# A nanobody against a Desulfuromonadales cation transporter

Target, a Desulfuromonadales cation transporter or possibly one domain of it: MTETRKRQAITELFRVADYARIAHHIRGRIRIKFPLAAKKGLADIALESLAGQLPGVQHYRINGKNGSLVIDYDPAVIPCQMWERIINSAPEGRPALAEELLSIWTHSLEGEQA

Starting nanobody: QVQLQESGGGLVQAGGSLRLSCAASGRNVSKYGMGWFRQAPGKEREFVATVDAFFDTTVYADFVKGRFTLSRDNAKNMVYLQMNSLKPEDTAVYYCGAAGLSGSLRDPSVYAYWGQGTQVTVSS

Predicted structure:
């Protein structure tokens, strides 16, 4: 996956985060809820592909009727607090957070290829 | 790891109707953002209609909105495109795609799986 596509995915991730709320979070598993407004605001995004491509994501489960997304992830790859920081991010903090996530993603890809 | 096969194309007079089918095997269509695209000779593949996997929301290209209807039958593992009021400019090979990369469902580059296409020809 090219750096350009990773950066596009991170931009989409922040757009998704604007609608997202953490319903439940334990180490290695996060439940995210979306309000009805997300149906219109995210209508043309391949959200499931985005979830599956993020570094450290092992499995995900969607329930569109309840607006629920559950992600199982490897905390050794993506720190637990990273999810909290992304979803609760303010716009002015996003450029720095994006570079952190890009760095994690780049190292994860290198490890998978080795 | 989904295989897709389109059917239902053919020759039809202007004003006529066709129903395209996309049969999936391997994984269920409910797991993917799905799209219908078309390609006329010498042109790039262009967006016709999409449905996202999460909210089940359909989106249509401006030129086909109101004439075409996308539907999905998860039990039969099928996606359909009902095409009404067909025009000669609708003549193209129609492709069914399943998304595998993040990005806009309108963008063919996010689609990892494609069928072989079905020809639609609309005569005047």
């Amino acid at each position: 996956m090219t750096e350009t596509r990773k950066r596009q995915a991170i931009t989409e991730l922040f757009r998704v985060a604007d609608y997202a709320r953490i319903a439940h979070h334990i180490r290695g598993r996060i439940r995210i809820k979306f309000p009805l407004a997300a149906k219109k605001g995210l209508a043309d995004i391949a959200l499931e592909s985005l979830a599956g491509q993020l570094p450290g994501v092992q499995h995900y489960r969607i329930n569109g009727k309840n607006g629920s997304l559950v992600i199982d992830y490897d905390p050794a790859v993506i720190p637990c607090q990273m999810w909290e920081r992304i979803i609760n991010s303010a716009p002015e903090g996003r450029p720095a957070l994006a570079e952190e996530l890009l760095s994690i993603w780049t190292h994860s890809l290198e490890g998978e290829q080795a | 790891q989904v295989q897709l096969q389109e059917s239902g194309g053919g020759l039809v007079q202007a004003g006529g109707s066709l129903r395209l089918s996309c049969a999936a095997s391997g994984r269920n269509v409910s797991k993917y953002g799905m799209g219908w695209f078309r390609q006329a000779p010498g042109k790039e593949r262009e967006f016709v209609a999409t449905v996202d996997a999460f909210f089940d929301t359909t989106v249509y290209a401006d030129f086909v909105k109101g004439r075409f209807t996308l539907s999905r039958d998860n039990a039969k593992n099928m996606v359909y495109l009902q095409m009404n009021s067909l025009k000669p400019e609708d003549t193209a090979v129609y492709y069914c795609g399943a998304a595998g990369l993040s990005g806009s469902l309108r963008d063919p580059s996010v689609y990892a799986y494609w069928g072989q296409g079905t020809q639609v020809t609309v005569s005047s």

In the starting model, the nanobody's CDR2 rests F54 and F55 on a mostly hydrophobic patch around the target's F34. CDR3 runs along the target's D44–A46 loop and reaches its helical residues R5, E12 and Q53. From CDR1, the backbone of G33 hydrogen-bonds to the target's E48.

Nothing here has been assayed: all structures and effects on binding are model predictions. Numbering is sequential along each chain and follows no antibody scheme. Each mutant is built on, and compared with, the incumbent, the best design so far.

## The margins near target R5 and A43

The first mutant, V to T at position 110 in CDR3, scores level with the starting design, which stays the incumbent. Valine grazes the target's R5, and the similarly sized threonine grazes its A46. The backbone of binder S104 gains a hydrogen bond to target E12, to no evident benefit.

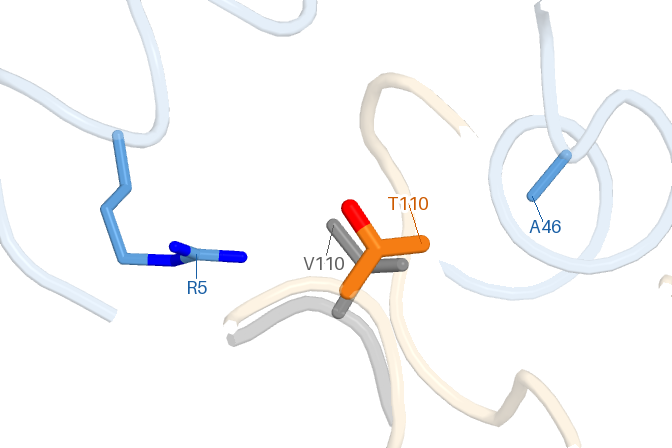
V to T at position 110 near target R5 and A46, with the old side chain gray, the new one orange and target residues blue. Throughout, dashed lines are the polar contacts of just the one model drawn; the text counts only contacts that most of the models share.

D to W at position 52 in CDR2 ranks far lower and is dropped. The aspartate only brushes the target's A43 and I45, and with tryptophan the complex cannot be modelled reliably. A large ring system probably has no room here.

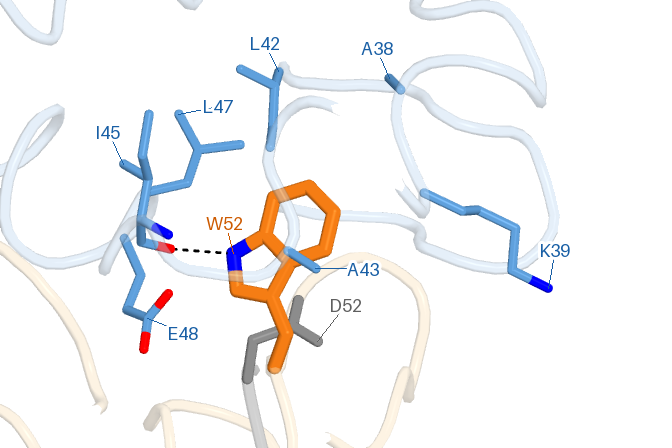
D to W at position 52, with target residues including A43, I45 and L47.

V to I at position 59 in CDR2 scores above the incumbent and takes its place. Valine lies against the target's A43, while isoleucine, one carbon larger, also reaches D44. Elsewhere, binder F54 picks up target G64, and binder G100 loses its backbone hydrogen bond to target Q53. These mixed shifts leave the cause of the gain unclear.

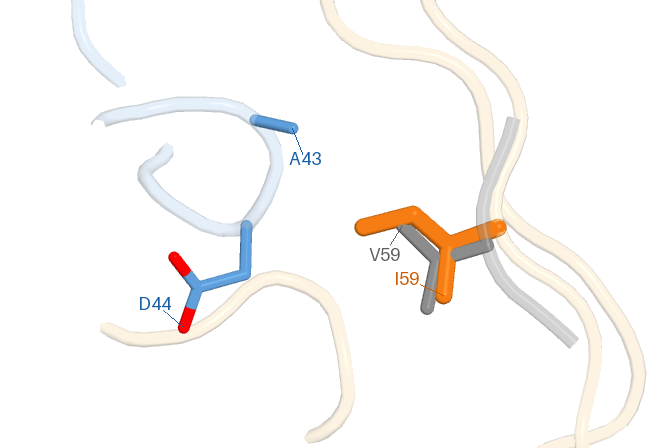
V to I at position 59 beside target A43 and D44.

Two CDR3 replacements together, S to E at position 109 and V to T at position 110, are predicted to boost binding, and both are kept. Serine hardly meets the target's R5 in the incumbent, whereas the longer, negatively charged glutamate forms a salt bridge with it. Threonine again trades a faint contact with R5 for one with A46, and binder F54 loses target G64. Threonine alone was neutral earlier, which hints at a role for position 109, but glutamate is not tested by itself and the bridge need not be the cause.

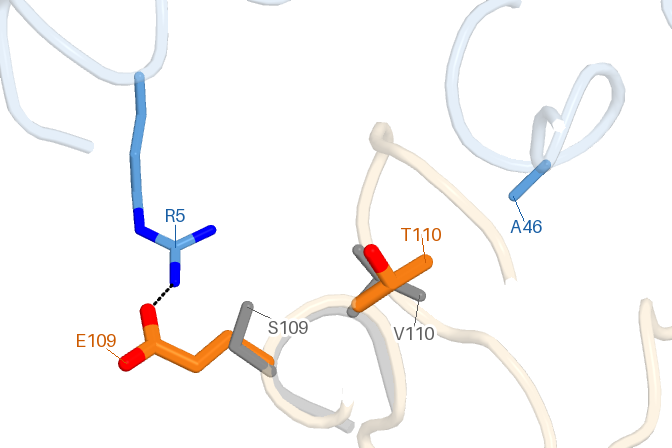
S to E at position 109 and V to T at position 110, with target R5 and A46.

## Around target E48 and Q53

With A to H at position 53 and F to L at position 55, both in CDR2, the modelled interface deteriorates sharply, and neither is kept. The alanine sits against the target's E48, and the phenylalanine covers its F34, A38, K39 and L42. The mutant has no dependable placement on the target. Histidine may crowd E48, or leucine may leave the patch underfilled; this pair cannot separate the two.

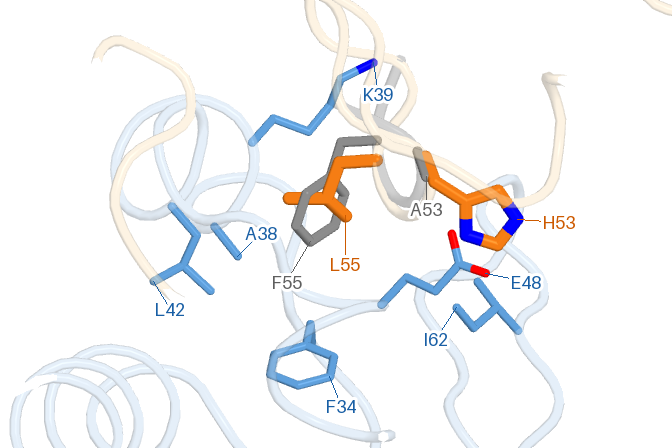
A to H at position 53 and F to L at position 55, with target F34, A38, K39, L42, E48 and I62.

S to P at position 102 in CDR3 ranks far higher and becomes the incumbent. Serine touches the target's L50 and hydrogen-bonds to Q53 through both side chain and backbone. Proline gives up those bonds but nestles among target M1, A9, S49, L50 and Q53, with a backbone hydrogen bond to R5. Its nonpolar ring seems to fill this niche between helices better than a hydroxyl does, and it may also stiffen the loop.

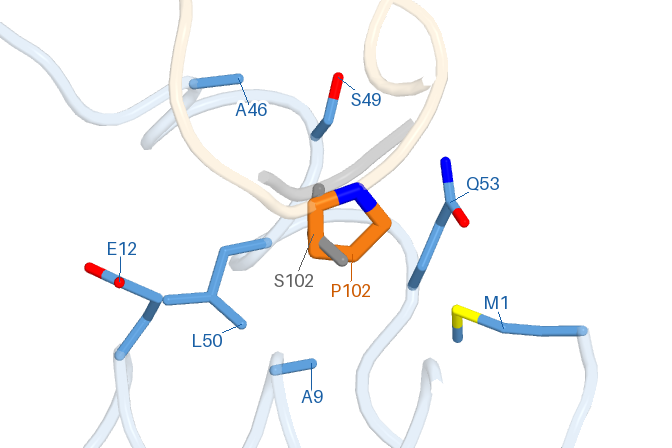
S to P at position 102 among target M1, A9, S49, L50 and Q53.

P to A at position 102 is expected to hurt, so proline stays. Alanine makes backbone hydrogen bonds to the target's R5 and Q53, but of proline's packing partners it retains only L50. Both serine and alanine bond to Q53 and both trail proline, which suggests that filling the niche or restraining the loop matters more than that bond.

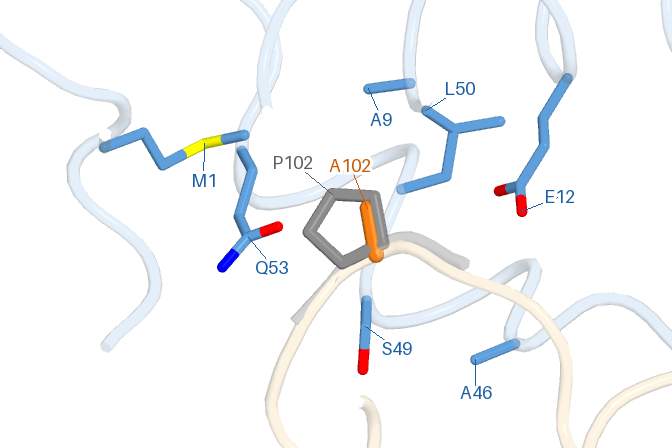
P to A at position 102 among target M1, A9, S49, L50 and Q53.

G to E at position 33 in CDR1 scores far below the incumbent and is discarded. Glycine's backbone hydrogen-bonds to the target's E48, while the glutamate mutant yields no trustworthy complex. The likely trouble is added bulk at a point of close approach, along with a negative charge next to another.

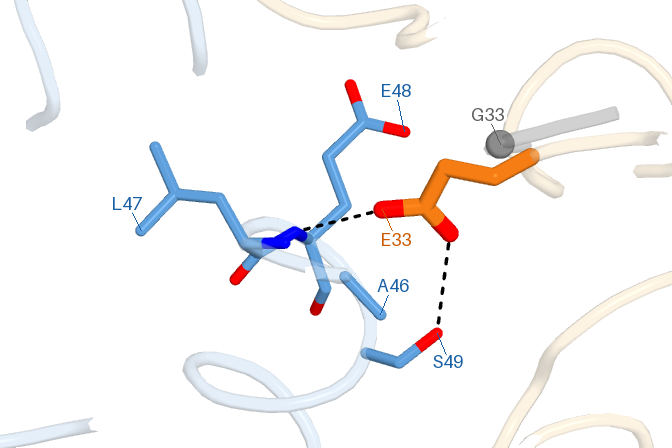
G to E at position 33, with target A46, L47, E48 and S49.

## The patch around target F34 and L47

With F to W at position 54 in CDR2, the modelled interface improves, and tryptophan is carried forward. Both rings contact the target's F34, L47, I62 and L69. Tryptophan lets go of G64, G67 and S68 and reaches E48, A51 and Y60 instead, so the larger ring plausibly spans the space between helix and strands more fully. Its neighbours adjust too: binder F55 gains target L47 and G64, binder T57 gains target K39, and binder D52 eases away from target A43.

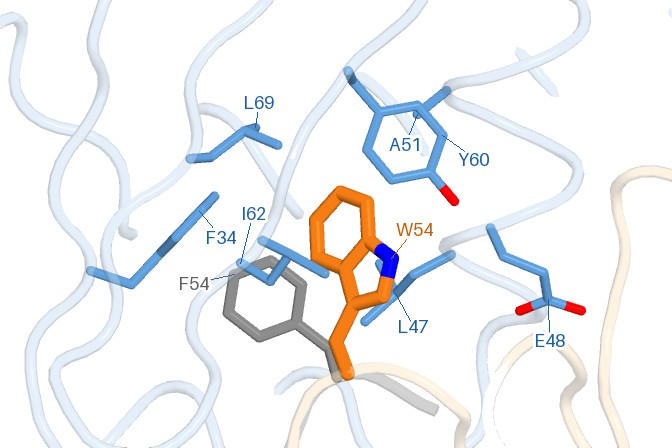
F to W at position 54, with target F34, L47, E48, A51, Y60, I62 and L69.

F to L at position 55, this time alone, is predicted to diminish binding greatly and is not kept. Phenylalanine lies against the target's F34, A38, K39, L47 and G64. Leucine holds only K39 and L47, and a new backbone hydrogen bond to K39 does not compensate. Being hydrophobic is apparently not enough without the ring's breadth. This replacement could account for the earlier result with histidine at position 53, leaving the histidine's own effect unknown.

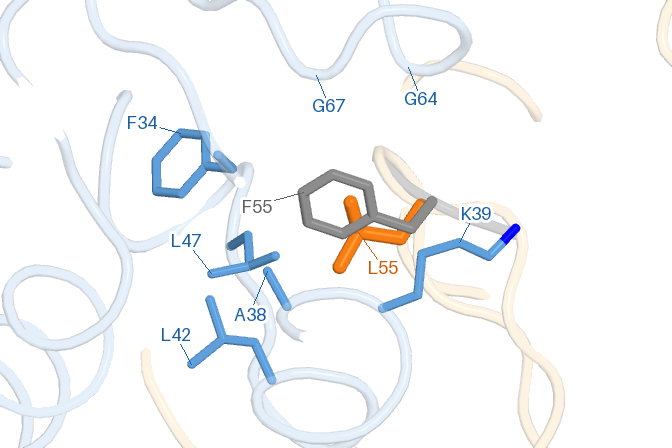
F to L at position 55, with target residues including F34, A38, K39, L47 and G64.

## Along target A43–S49 and out to R5

A to K at position 99 combined with R to Y at position 106, both in CDR3, ranks far lower, and the incumbent stands. The alanine lies just within reach of the target's A46, E48 and S49, and the arginine forms a salt bridge with its D44. The model cannot settle on a position for the mutant. Lysine may be too long for the space, and tyrosine cannot supply arginine's charge, but neither can be blamed individually.

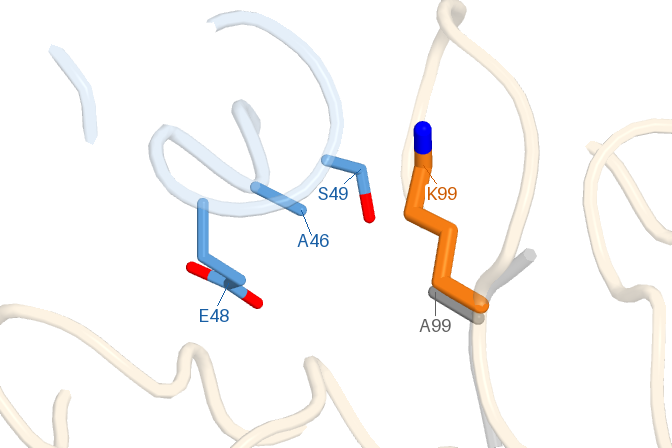
A to K at position 99, with target A46, E48 and S49.

I to L at position 59 leaves the ranking essentially unchanged, and isoleucine stays. Both isomers contact the target's A43 and D44, so this spot seems indifferent to where the side chain branches.

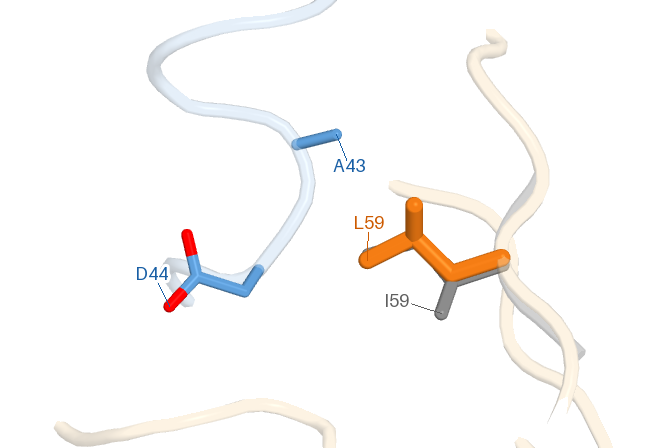
I to L at position 59 beside target A43 and D44.

Y to K at position 32 in CDR1 scores about even with the incumbent and is not adopted. Lysine, like tyrosine, only skims the target's E48, forming no salt bridge despite its opposite charge. The bridge from binder R106 to target D44 also disappears without apparent cost, suggesting that it is dispensable.

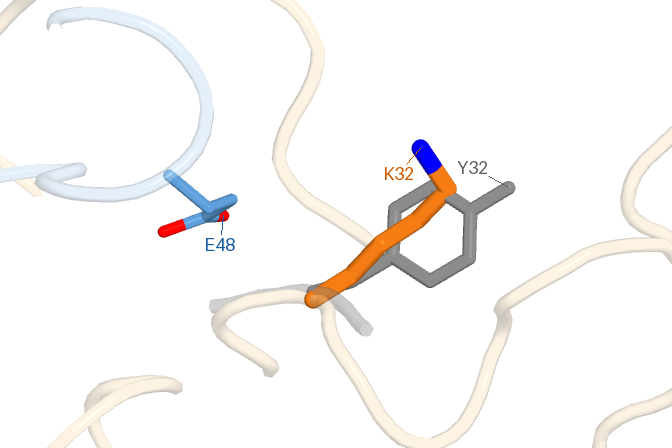
Y to K at position 32 near target E48.

D to F at position 52 is expected to hurt severely, and aspartate remains. It lightly touches the target's A43, I45 and L47, whereas phenylalanine leaves the docking unresolved. Two aromatics have now fared alike here despite the hydrophobic surroundings. Space may be tight, or the aspartate may help shape CDR2.

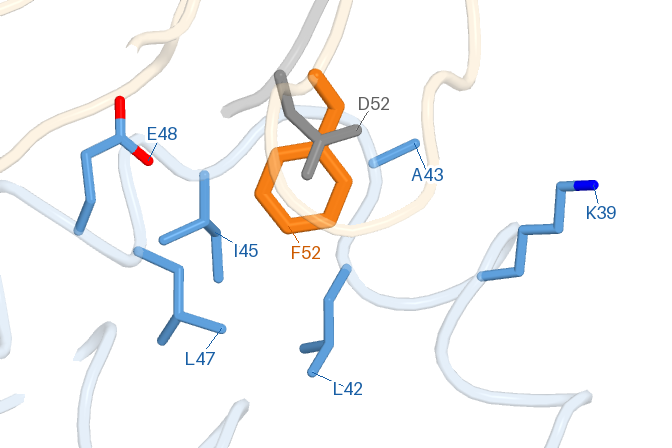
D to F at position 52, with target residues including A43, I45 and L47.

Reverting I to V at position 59 makes little difference to the ranking, and the incumbent keeps isoleucine. Valine retains the target's A43 and loses D44. The earlier advantage of isoleucine therefore does not recur in this background, and the contacts do not say why.

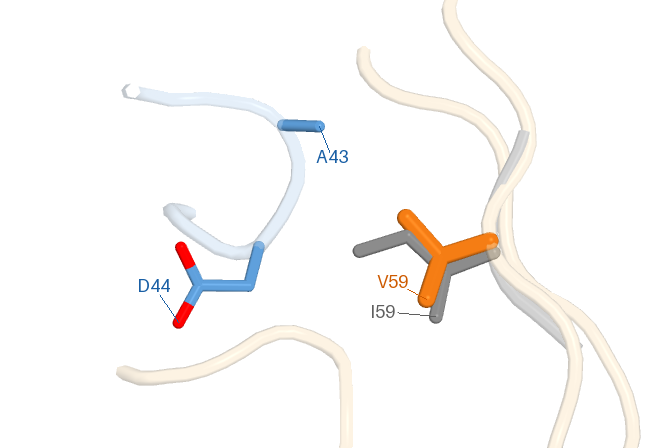
I to V at position 59 beside target A43 and D44.

E to K at position 109 ranks alongside the incumbent, which retains glutamate. The salt bridge to the target's R5 gives way to a glancing contact. Since even a charge reversal is tolerated, the bridge appears to add little in this design, and it is a doubtful explanation for the earlier gain at positions 109 and 110.

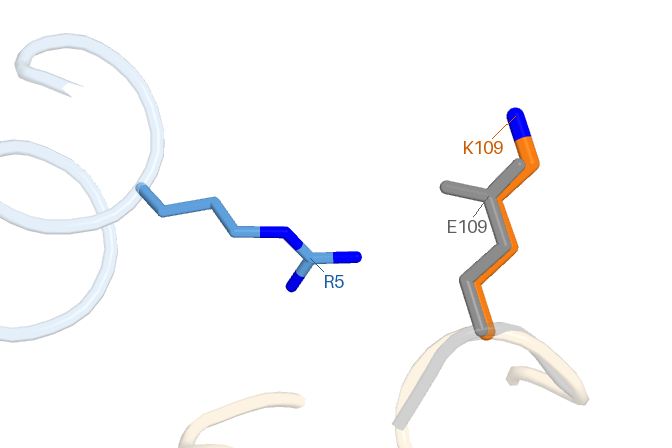
E to K at position 109 near target R5.

## What the target wants from a binder

The best design overall carries W54, I59, P102, E109 and T110. It ranks far higher than the starting nanobody, and its interface is predicted with confidence.

Final nanobody: QVQLQESGGGLVQAGGSLRLSCAASGRNVSKYGMGWFRQAPGKEREFVATVDAWFDTTIYADFVKGRFTLSRDNAKNMVYLQMNSLKPEDTAVYYCGAAGLPGSLRDPETYAYWGQGTQVTVSS

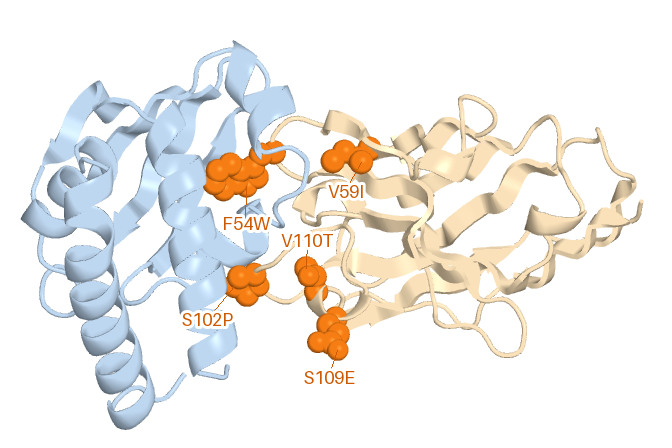
The whole final complex, with the target pale blue, the binder pale orange and side chains that differ from the start as orange spheres.

The predictions favor two well-filled, largely nonpolar sites. On the target's F34 and L47 patch, the binder does best with tryptophan at position 54 and phenylalanine at 55. In the niche lined by target M1, A9, S49, L50 and Q53, proline at binder position 102 is preferred to serine or alanine.

Between these sites, the model relies on close backbone contact. Binder G103 and L105 pair with the backbone of target A46 and D44, G103 also bonds to target E12, and binder G33 bonds to target E48. Positions 103 and 105 are untested, but their contacts argue for preserving them.

The margins are more forgiving. In the final background, binder position 59 accepts valine, isoleucine or leucine, and positions 32 and 109 tolerate lysine. Neither salt bridge, to target R5 or D44, appears essential.

The predictions argue against aromatics at binder position 52, glutamate at 33 and leucine at 55, as well as lysine at 99 combined with tyrosine at 106. A residue that scarcely touches this target does not necessarily have room to grow.